Engineer: The target is a CVNH domain-containing protein from Rhizobiaceae, and the site is a patch of strands bordered by loops. The binder is a nanobody, and both chains are numbered sequentially, not by an antibody scheme.

Target: MRSLALFAACGCVSGVSIAAPTFLDGAYGNAEGCIYAKTGESSGADAFFLLNDEGITTATAYCQFEGTAAKTASGFSIRTRCDAEGEVGPKETVALDRSAMGYTIRFNDGTTWGPLSQCRR

Starting binder: QVQLQESGGGLVQPGGSLRLSCAASGFFFPLYAMYWVRQAPEKGLEWVSTINARGDKTSYKDSVKGRFTVSRDNAKNTLYLQMNSLKPEDAAQYYCAKVLEVDLLLGTVILSRGQGTQVTVSS

Predicted structure:
């Protein structure tokens, strides 16, 4: 169901019709998270973090993004729900704060993970 | 709001045992690694133990290794510390703690802790 119904209009890309959420320019992670992005397998390290358009993956959890990311002054915010160890968490809006070092994830309770660098090379 | 409530402290003789509990609420507990820290009079906070979010990887300060066991029950949002063979130097206020910041550049964490529970070891 990947329709590119760009009606165009005027101006910018308000007609980009890709599956939400699509808003990052690639995947972001620590070293272990970026290895996981390539291989689909964890090295067994406890501290891996991967952020992409679909959500946040750690050694023990997956946090799925829902809906459309909203642009903020420092990056994005997006609705999220985490699943960890068979427990389903509450929905919350997380912030993804951009800096020169990449993105830092900020949860509603003030908890932060980051910075996560773009996965390359 | 993040809430961490420790319980199970008390007065014991040297060689005795205590089991501390920490009830967590206001955040999705299964997502986070958890920590036990302690503070004795006139000392700073001292790390005691860490447990990962799944509960299958643990670590301990050398002086408590083999005597203390950390565990968690993610369905009950509860963290535990079983303390055996208690010594006078273990007397402290014990806190459970949740990560507040994970700094992946420096490889460090900053913790948010509860109110604590007192462990007293009489000699």
């Amino acid at each position: 169901m990947r329709s590119l119904a760009l009606f165009a209009a005027c101006g910018c890309v308000s007609g980009v019709s890709i599956a939400a959420p699509t808003f990052l320019d690639g995947a972001y992670g620590n070293a272990e998270g970026c290895i996981y992005a390539k291989t689909g397998e964890s090295s067994g390290a406890d501290a891996f973090f991967l952020l992409n358009d679909e959500g946040i993956t750690t050694a023990t959890a997956y946090c799925q993004f829902e809906g459309t990311a909203a642009k903020t002054a420092s990056g994005f915010s997006i609705r999220t729900r985490c699943d960890a160890e068979g427990e389903v968490g509450p929905k919350e809006t997380v912030a993804l704060d951009r800096s020169a070092m990449g993105y830092t994830i900020r949860f509603n309770d003030g908890t932060t993970w980051g910075p996560l660098s773009q996965c390359r090379r | 709001q993040v809430q961490l409530q420790e319980s199970g402290g008390g007065l014991v003789q040297p060689g005795g045992s205590l089991r501390l509990s920490c009830a967590a609420s206001g955040f999705f507990f299964p997502l986070y690694a958890m920590y036990w820290v302690r503070q004795a009079p006139e000392k700073g906070l001292e790390w005691v133990s860490t447990i990962n979010a799944r509960g299958d990887k643990t670590s301990y300060k050398d002086s408590v290794k083999g005597r203390f066991t950390v565990s968690r029950d993610n369905a009950k949002n509860t963290l535990y510390l079983q303390m055996n063979s208690l010594k006078p130097e273990d007397a402290a206020q014990y806190y459970c703690a949740k990560v507040l910041e994970v700094d992946l550049l420096l490889g460090t964490v900053i913790l948010s802790r509860g109110q604590g529970t007192q462990v007293t070891v009489s000699s």

Analyst: All structures and outcomes here are computed, not measured. The binder's CDR1 loop lies against the target's Cys82, Ala84 and Trp113, CDR2 reaches its acidic Asp46 and Glu85, and CDR3 pairs with its strand at Thr112 and Gly114.

Engineer: What would you expect from Pro30Trp/Asn52Arg in the first round?

Analyst: Much weaker predicted binding, so the starting sequence remains the working design. In CDR1, Pro30 rests against the target's Ala84 and Glu87, while Asn52 in CDR2 has no stable contact. The variant cannot be placed reliably. Tryptophan may crowd a spot suited to a compact ring, though the arginine could also contribute.

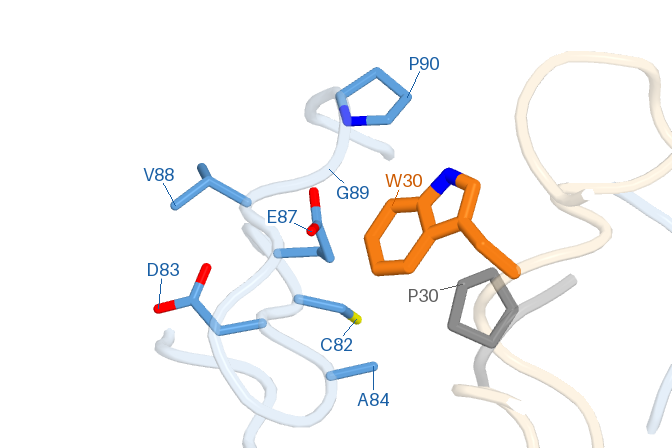
Pro30Trp near the target's Ala84 and Glu87, with the old side chain gray, the new one orange and target residues blue. In every panel, a dashed line is a polar contact in that particular model; a bond that most other predictions lack is treated as absent in the text.

Engineer: Is Lys57Asn/Leu100Tyr/Leu104Gln predicted to improve on the working design?

Analyst: No, it is a large step backward, with no dependable binding geometry. Beforehand, Lys57 forms a salt bridge with target Asp46, Leu100 pairs backbones with target Thr112, and Leu104 nestles against target Phe49, Gly114 and Leu116. Polar glutamine plausibly suits that greasy patch poorly, but the three effects cannot be separated.

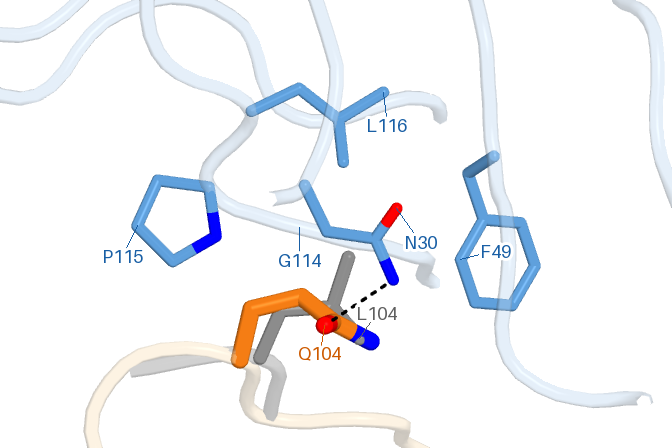
Leu104Gln beside the target's Phe49, Gly114 and Leu116.

Engineer: Does Ala53Glu give the target a stronger partner?

Analyst: Yes, a stronger one in the prediction, and it becomes the working design. This CDR2 position touches the target's Thr60 with either side chain. Glutamate is longer and charged, but it gains no new partner, so the contacts do not explain the improvement.

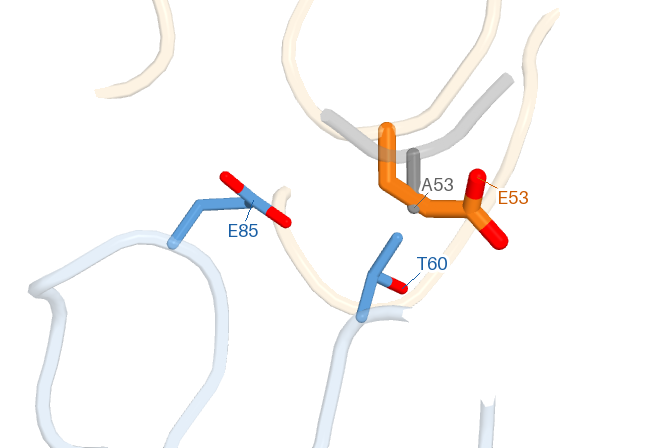
Ala53Glu with the target's Thr60 and Glu85.

Engineer: Is Tyr32Ser/Lys57Val harmful or helpful?

Analyst: Helpful, according to the prediction, and both substitutions are carried forward. In CDR1, Tyr32 lies against target Thr111 and Trp113, and in CDR2, Lys57 pairs its charge with target Asp46. Neither replacement holds a steady contact. Those interactions seem dispensable in this background, although their loss does not explain a gain.

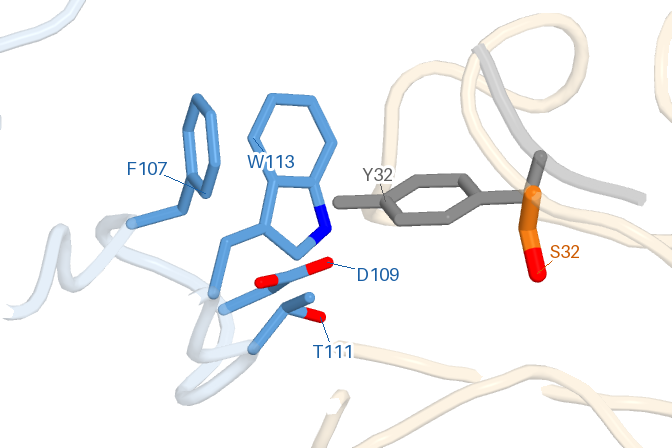
Tyr32Ser near the target's Asp109, Thr111 and Trp113.

Engineer: Would the binder be expected to bind better or worse after Leu31Met/Leu100Asp/Val102Ile?

Analyst: Far worse, with no convincing modelled complex. Leu31 normally meets the target's hydrophobic Cys82, Phe107 and Trp113. Leu100 and Val102 pair with the target strand, and Val102 also touches target Phe49 and Trp113. Reshaped side chains might fit badly, or aspartate might be unwelcome on an already acidic site. None is kept.

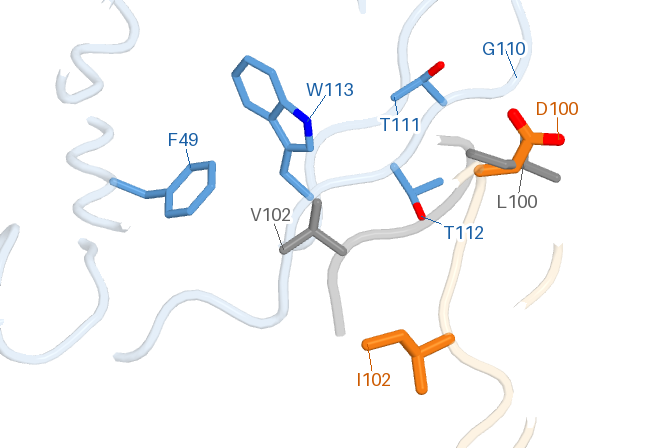
Val102Ile and Leu100Asp laid onto the earlier design's pose, near the target's Phe49, Thr112 and Trp113.

Engineer: Relative to the working design, would Glu53Pro/Val99Pro raise or lower binding?

Analyst: Neither; predicted binding is about the same, and the pair is not adopted. Pro53 keeps the contact with target Thr60, and position 99 in CDR3 still only grazes target Thr111. Elsewhere, Leu31 loses target Cys82 and Val102 loses target Phe49, at no evident net cost.

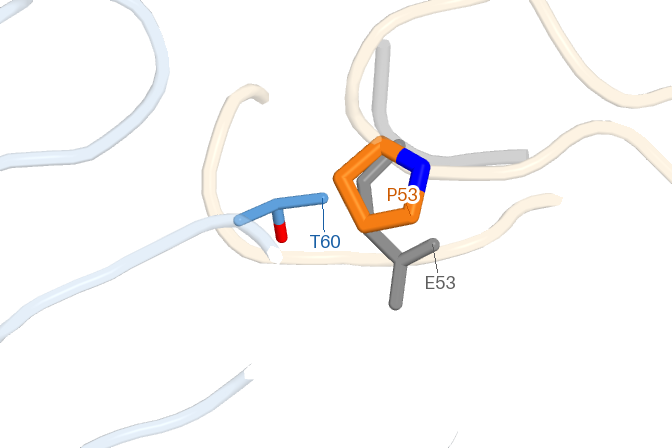
Glu53Pro beside the target's Thr60.

Engineer: What would you expect if Ser32Tyr/Glu53Pro were applied?

Analyst: Expect weaker binding, so the working design stands. Tyrosine regains the contacts with target Thr111 and Trp113 that serine lacks, and position 53 stays against target Thr60. However, the binder's Phe27 leaves target Asp109, and Val102 leaves target Phe49. Restoring the ring apparently does not suffice here.

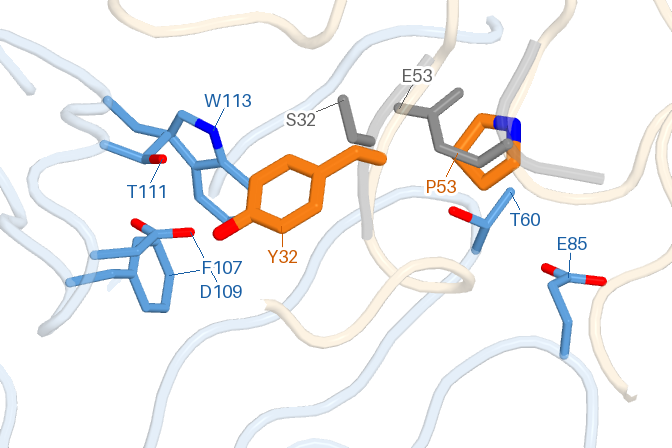
Ser32Tyr and Glu53Pro with the target's Thr60, Thr111 and Trp113.

Engineer: Is Phe28Asp/Leu31Trp/Val102Gln predicted to be an improvement?

Analyst: No, a major setback, and its placement is uncertain. Phe28 in CDR1 ordinarily covers the target's Cys82, Ala84 and loop from Glu87 to Pro90, while Leu31 and Val102 both touch target Trp113. Putting a negative charge near that glutamate, enlarging position 31 and making position 102 polar could each spoil the fit.

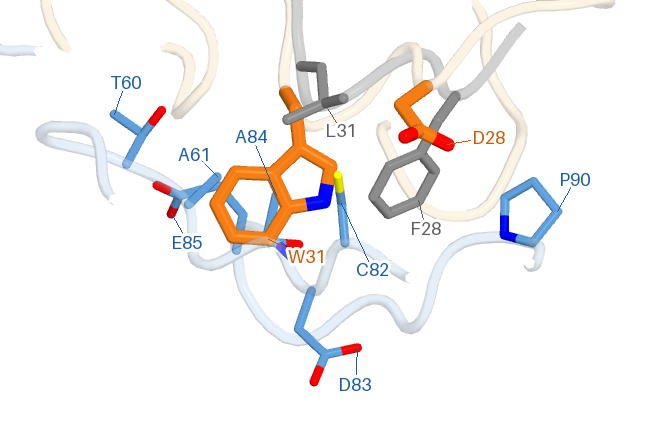
Phe28Asp and Leu31Trp overlaid on the earlier design's pose, near the target's Cys82, Ala84 and Pro90.

Engineer: Does Phe27Lys make a stronger partner than the working design?

Analyst: No, a much weaker one is predicted, without a trustworthy bound arrangement. In the working design, this CDR1 phenylalanine leans on the target's Asp109. Lysine might look attractive beside an aspartate, but the result suggests that the ring matters more, perhaps through packing or by supporting the loop's shape.

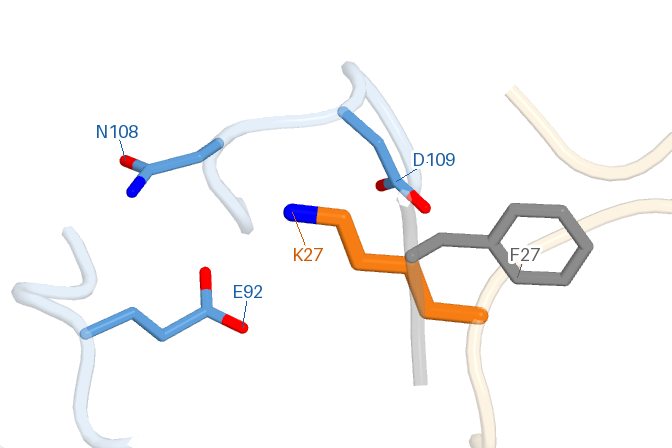
Phe27Lys near the target's Glu92, Asn108 and Asp109.

Engineer: Is Glu53Pro alone harmful or helpful?

Analyst: Harmful, by the prediction, so glutamate stays. Both residues touch the target's Thr60, and the contacts offer no explanation. Proline removes a charge and restricts the backbone, either of which might matter in this particular background.

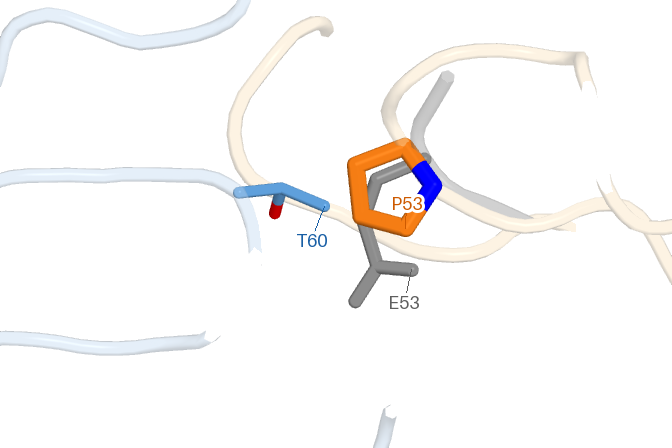
Glu53Pro next to the target's Thr60.

Engineer: Would binding be better or worse after Val57Lys/Val99Pro/Leu106Glu?

Analyst: Neither; it is predicted to be similar, and the working design is unchanged. Lys57 restores the salt bridge to target Asp46, position 99 still skims target Thr111, and position 106 has no lasting contact either way. Leu100 gains target Gly110, but Lys98 loses its salt bridge to target Asp109 and Val102 loses target Phe49. Gains and losses may cancel.

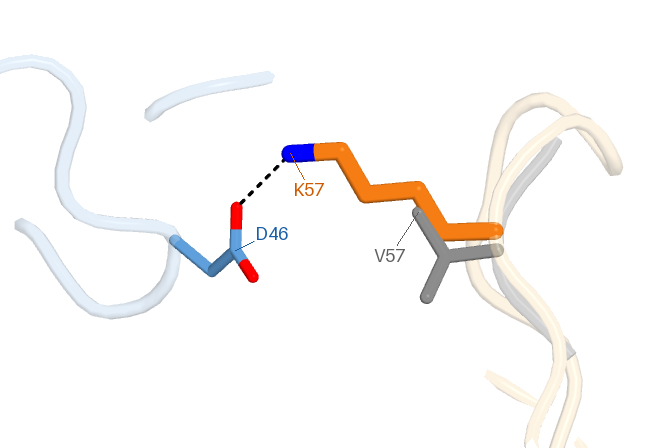
Val57Lys with the target's Asp46.

Engineer: Would Phe28Tyr/Val102Ile/Leu105Gly be expected to raise or lower binding?

Analyst: Lower it sharply, leaving no reliable model of the complex. Tyrosine adds a hydroxyl to the ring covering target Ala84 and the neighboring loop, and isoleucine adds bulk beside target Trp113. Glycine removes the CDR3 side chain that meets target Met101 and Pro115, and may loosen the loop. Any of these could be responsible.

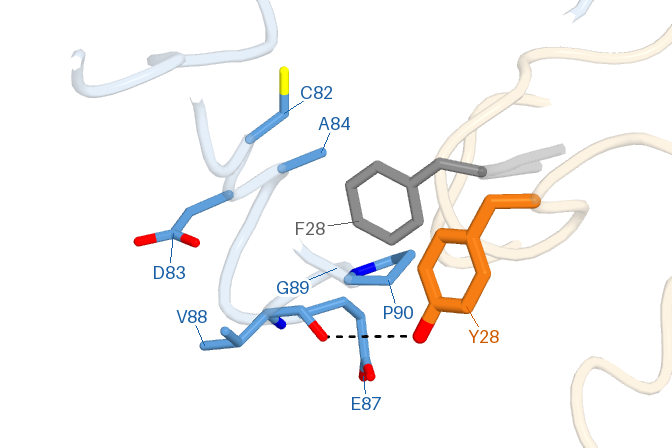
Phe28Tyr beside the target's Cys82, Ala84, Glu87 and Pro90.

Engineer: What would you expect from Val99Pro by itself?

Analyst: Expect roughly unchanged binding, so valine stays. Either residue makes only glancing contact with the target's Thr111. Val102 again parts from target Phe49, which suggests that this particular contact contributes little.

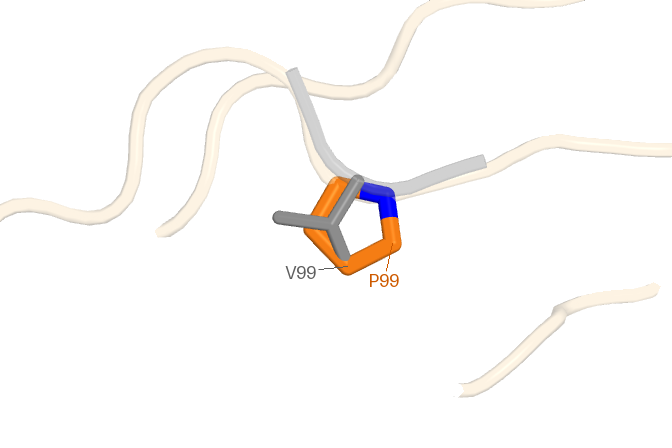
Val99Pro, with no target residue close enough to be drawn.

Engineer: Is Ser32Tyr/Glu53Pro/Val99Pro predicted to improve on the working design?

Analyst: Yes, it is an improvement, and all three are carried forward. Unlike serine, Tyr32 lies against target Thr111 and Trp113 and hydrogen-bonds to target Asp109. The backbone at position 99 now hydrogen-bonds to that same threonine, while Pro53 retains target Thr60. Arg54 also reaches target Thr60 and Val57 meets target Asp46, though Val102 loses target Phe49.

The substitutions seem to depend on each other: without Pro99 the combination fares worse than the previous working design, and without Tyr32 it only ties. Proline may hold CDR3 in a shape that lets the tyrosine settle more favorably.

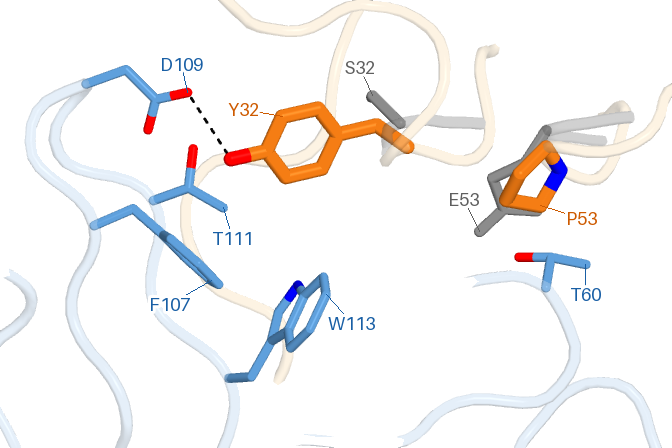
Ser32Tyr and Glu53Pro with the target's Thr60, Asp109, Thr111 and Trp113.

Engineer: Does Pro30Glu/Leu31Met give the target a stronger partner?

Analyst: No, a far weaker one in the prediction, with no clear docking position. Glutamate replaces the proline next to target Ala84 and Glu87, where like charges could repel. Methionine replaces a branched leucine against target Cys82, Phe107 and Trp113 with a more flexible chain. This round isolates neither effect.

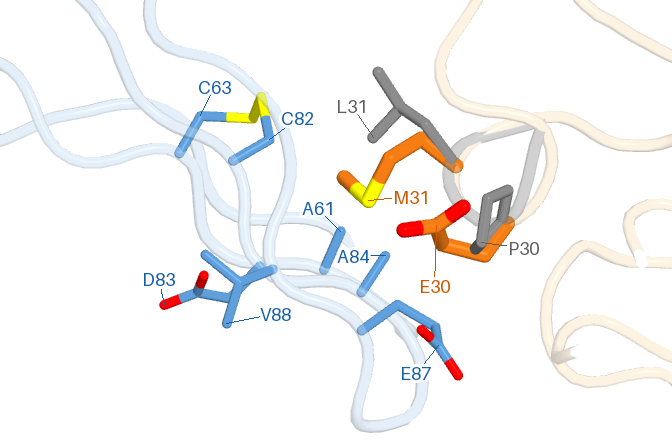
Leu31Met and Pro30Glu laid onto the earlier design's pose, near the target's Cys82, Ala84 and Glu87.

Engineer: Is Val102Ser/Leu104Thr harmful or helpful?

Analyst: Very harmful to predicted binding, and the binder shifts. The backbone bonds to target Thr112 and Gly114 survive. Thr104 keeps leucine's neighbors and even adds a hydrogen bond to the backbone of target Pro115. But Ser102 loses the packing against target Trp113, Phe27 and Tyr32 let go of target Asp109, and Val57 leaves target Asp46. Strand pairing appears insufficient without hydrophobic side chains alongside it.

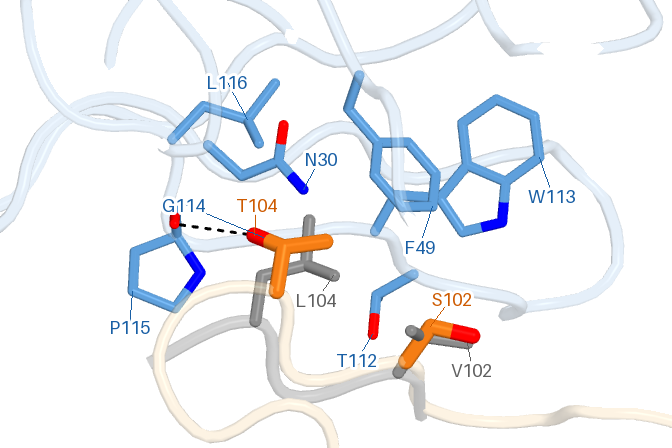
Leu104Thr and Val102Ser with the target's Phe49, Trp113, Gly114 and Pro115.

Engineer: Would it bind better or worse after Val57Lys/Leu104Phe?

Analyst: Neither; modelled binding is similar, so the working design is retained. Lys57 adds a salt bridge to target Asp46 and a hydrogen bond to the backbone of target Gly44. Phe104 preserves leucine's contacts and also reaches target Trp113. Perhaps offsetting this, Leu31 loses target Cys82 and Pro99 loses its bond to target Thr111. A larger hydrophobic residue seems tolerable at 104, at least with Lys57.

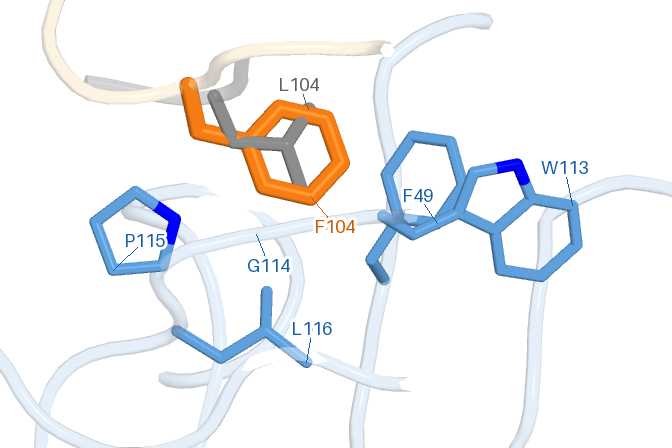
Leu104Phe among the target's Phe49, Trp113 and Leu116.

Engineer: Would Tyr32Ile/Pro99Tyr/Leu104Tyr be expected to raise or lower binding?

Analyst: Lower it greatly, and no well-defined complex emerges. Isoleucine cannot supply Tyr32's hydrogen bond to target Asp109, Tyr99 removes proline's constraint beside target Thr111, and Tyr104 brings a hydroxyl to the position facing target Phe49 and Leu116. Their individual shares are unknown.

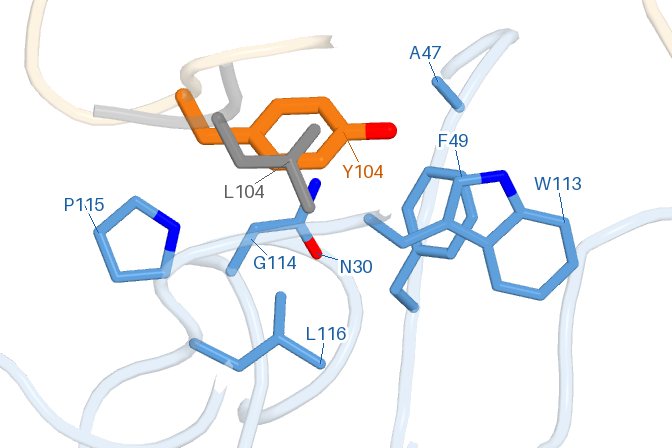
Leu104Tyr near the target's Phe49, Trp113 and Leu116.

Engineer: Which design ranks highest overall?

Analyst: The one differing from the start by Ala53Pro/Lys57Val/Val99Pro, with Tyr32 as it is at the outset. Its predicted binding is far better than the starting design's, and its interface is modelled with confidence.

Its sequence: QVQLQESGGGLVQPGGSLRLSCAASGFFFPLYAMYWVRQAPEKGLEWVSTINPRGDVTSYKDSVKGRFTVSRDNAKNTLYLQMNSLKPEDAAQYYCAKPLEVDLLLGTVILSRGQGTQVTVSS

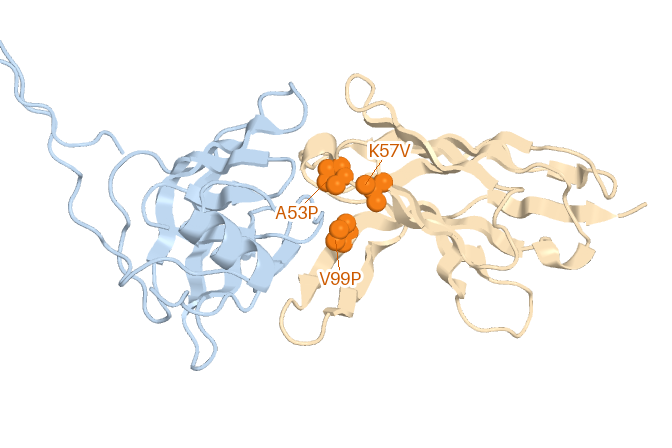
The whole final complex, with the target pale blue, the binder pale orange and side chains that differ from the start as orange spheres.

Engineer: What does this target want from a binder?

Analyst: The predictions favor a largely hydrophobic CDR1: Phe27 beside target Asp109, aromatic Phe28 and compact Pro30 over target Ala84 and Glu87, and Leu31 against target Phe107 and Trp113. In CDR3, they favor backbone pairing from positions 100, 102 and 104 to target Thr112 and Gly114, supported by nonpolar side chains: valine at 102, leucine or possibly phenylalanine at 104, and Leu105 against target Met101 and Pro115.

Tyr32, Pro53 and Pro99 are favored as a set. The best design also keeps salt bridges from Arg54 to target Glu85 and from Lys98 to target Asp109, whereas one from position 57 appears optional.

The predictions argue against lysine at 27 and against making 102 and 104 small and polar together. Charged or bulkier replacements at 28, 30 and 31 also look risky, though that evidence comes only from combined substitutions.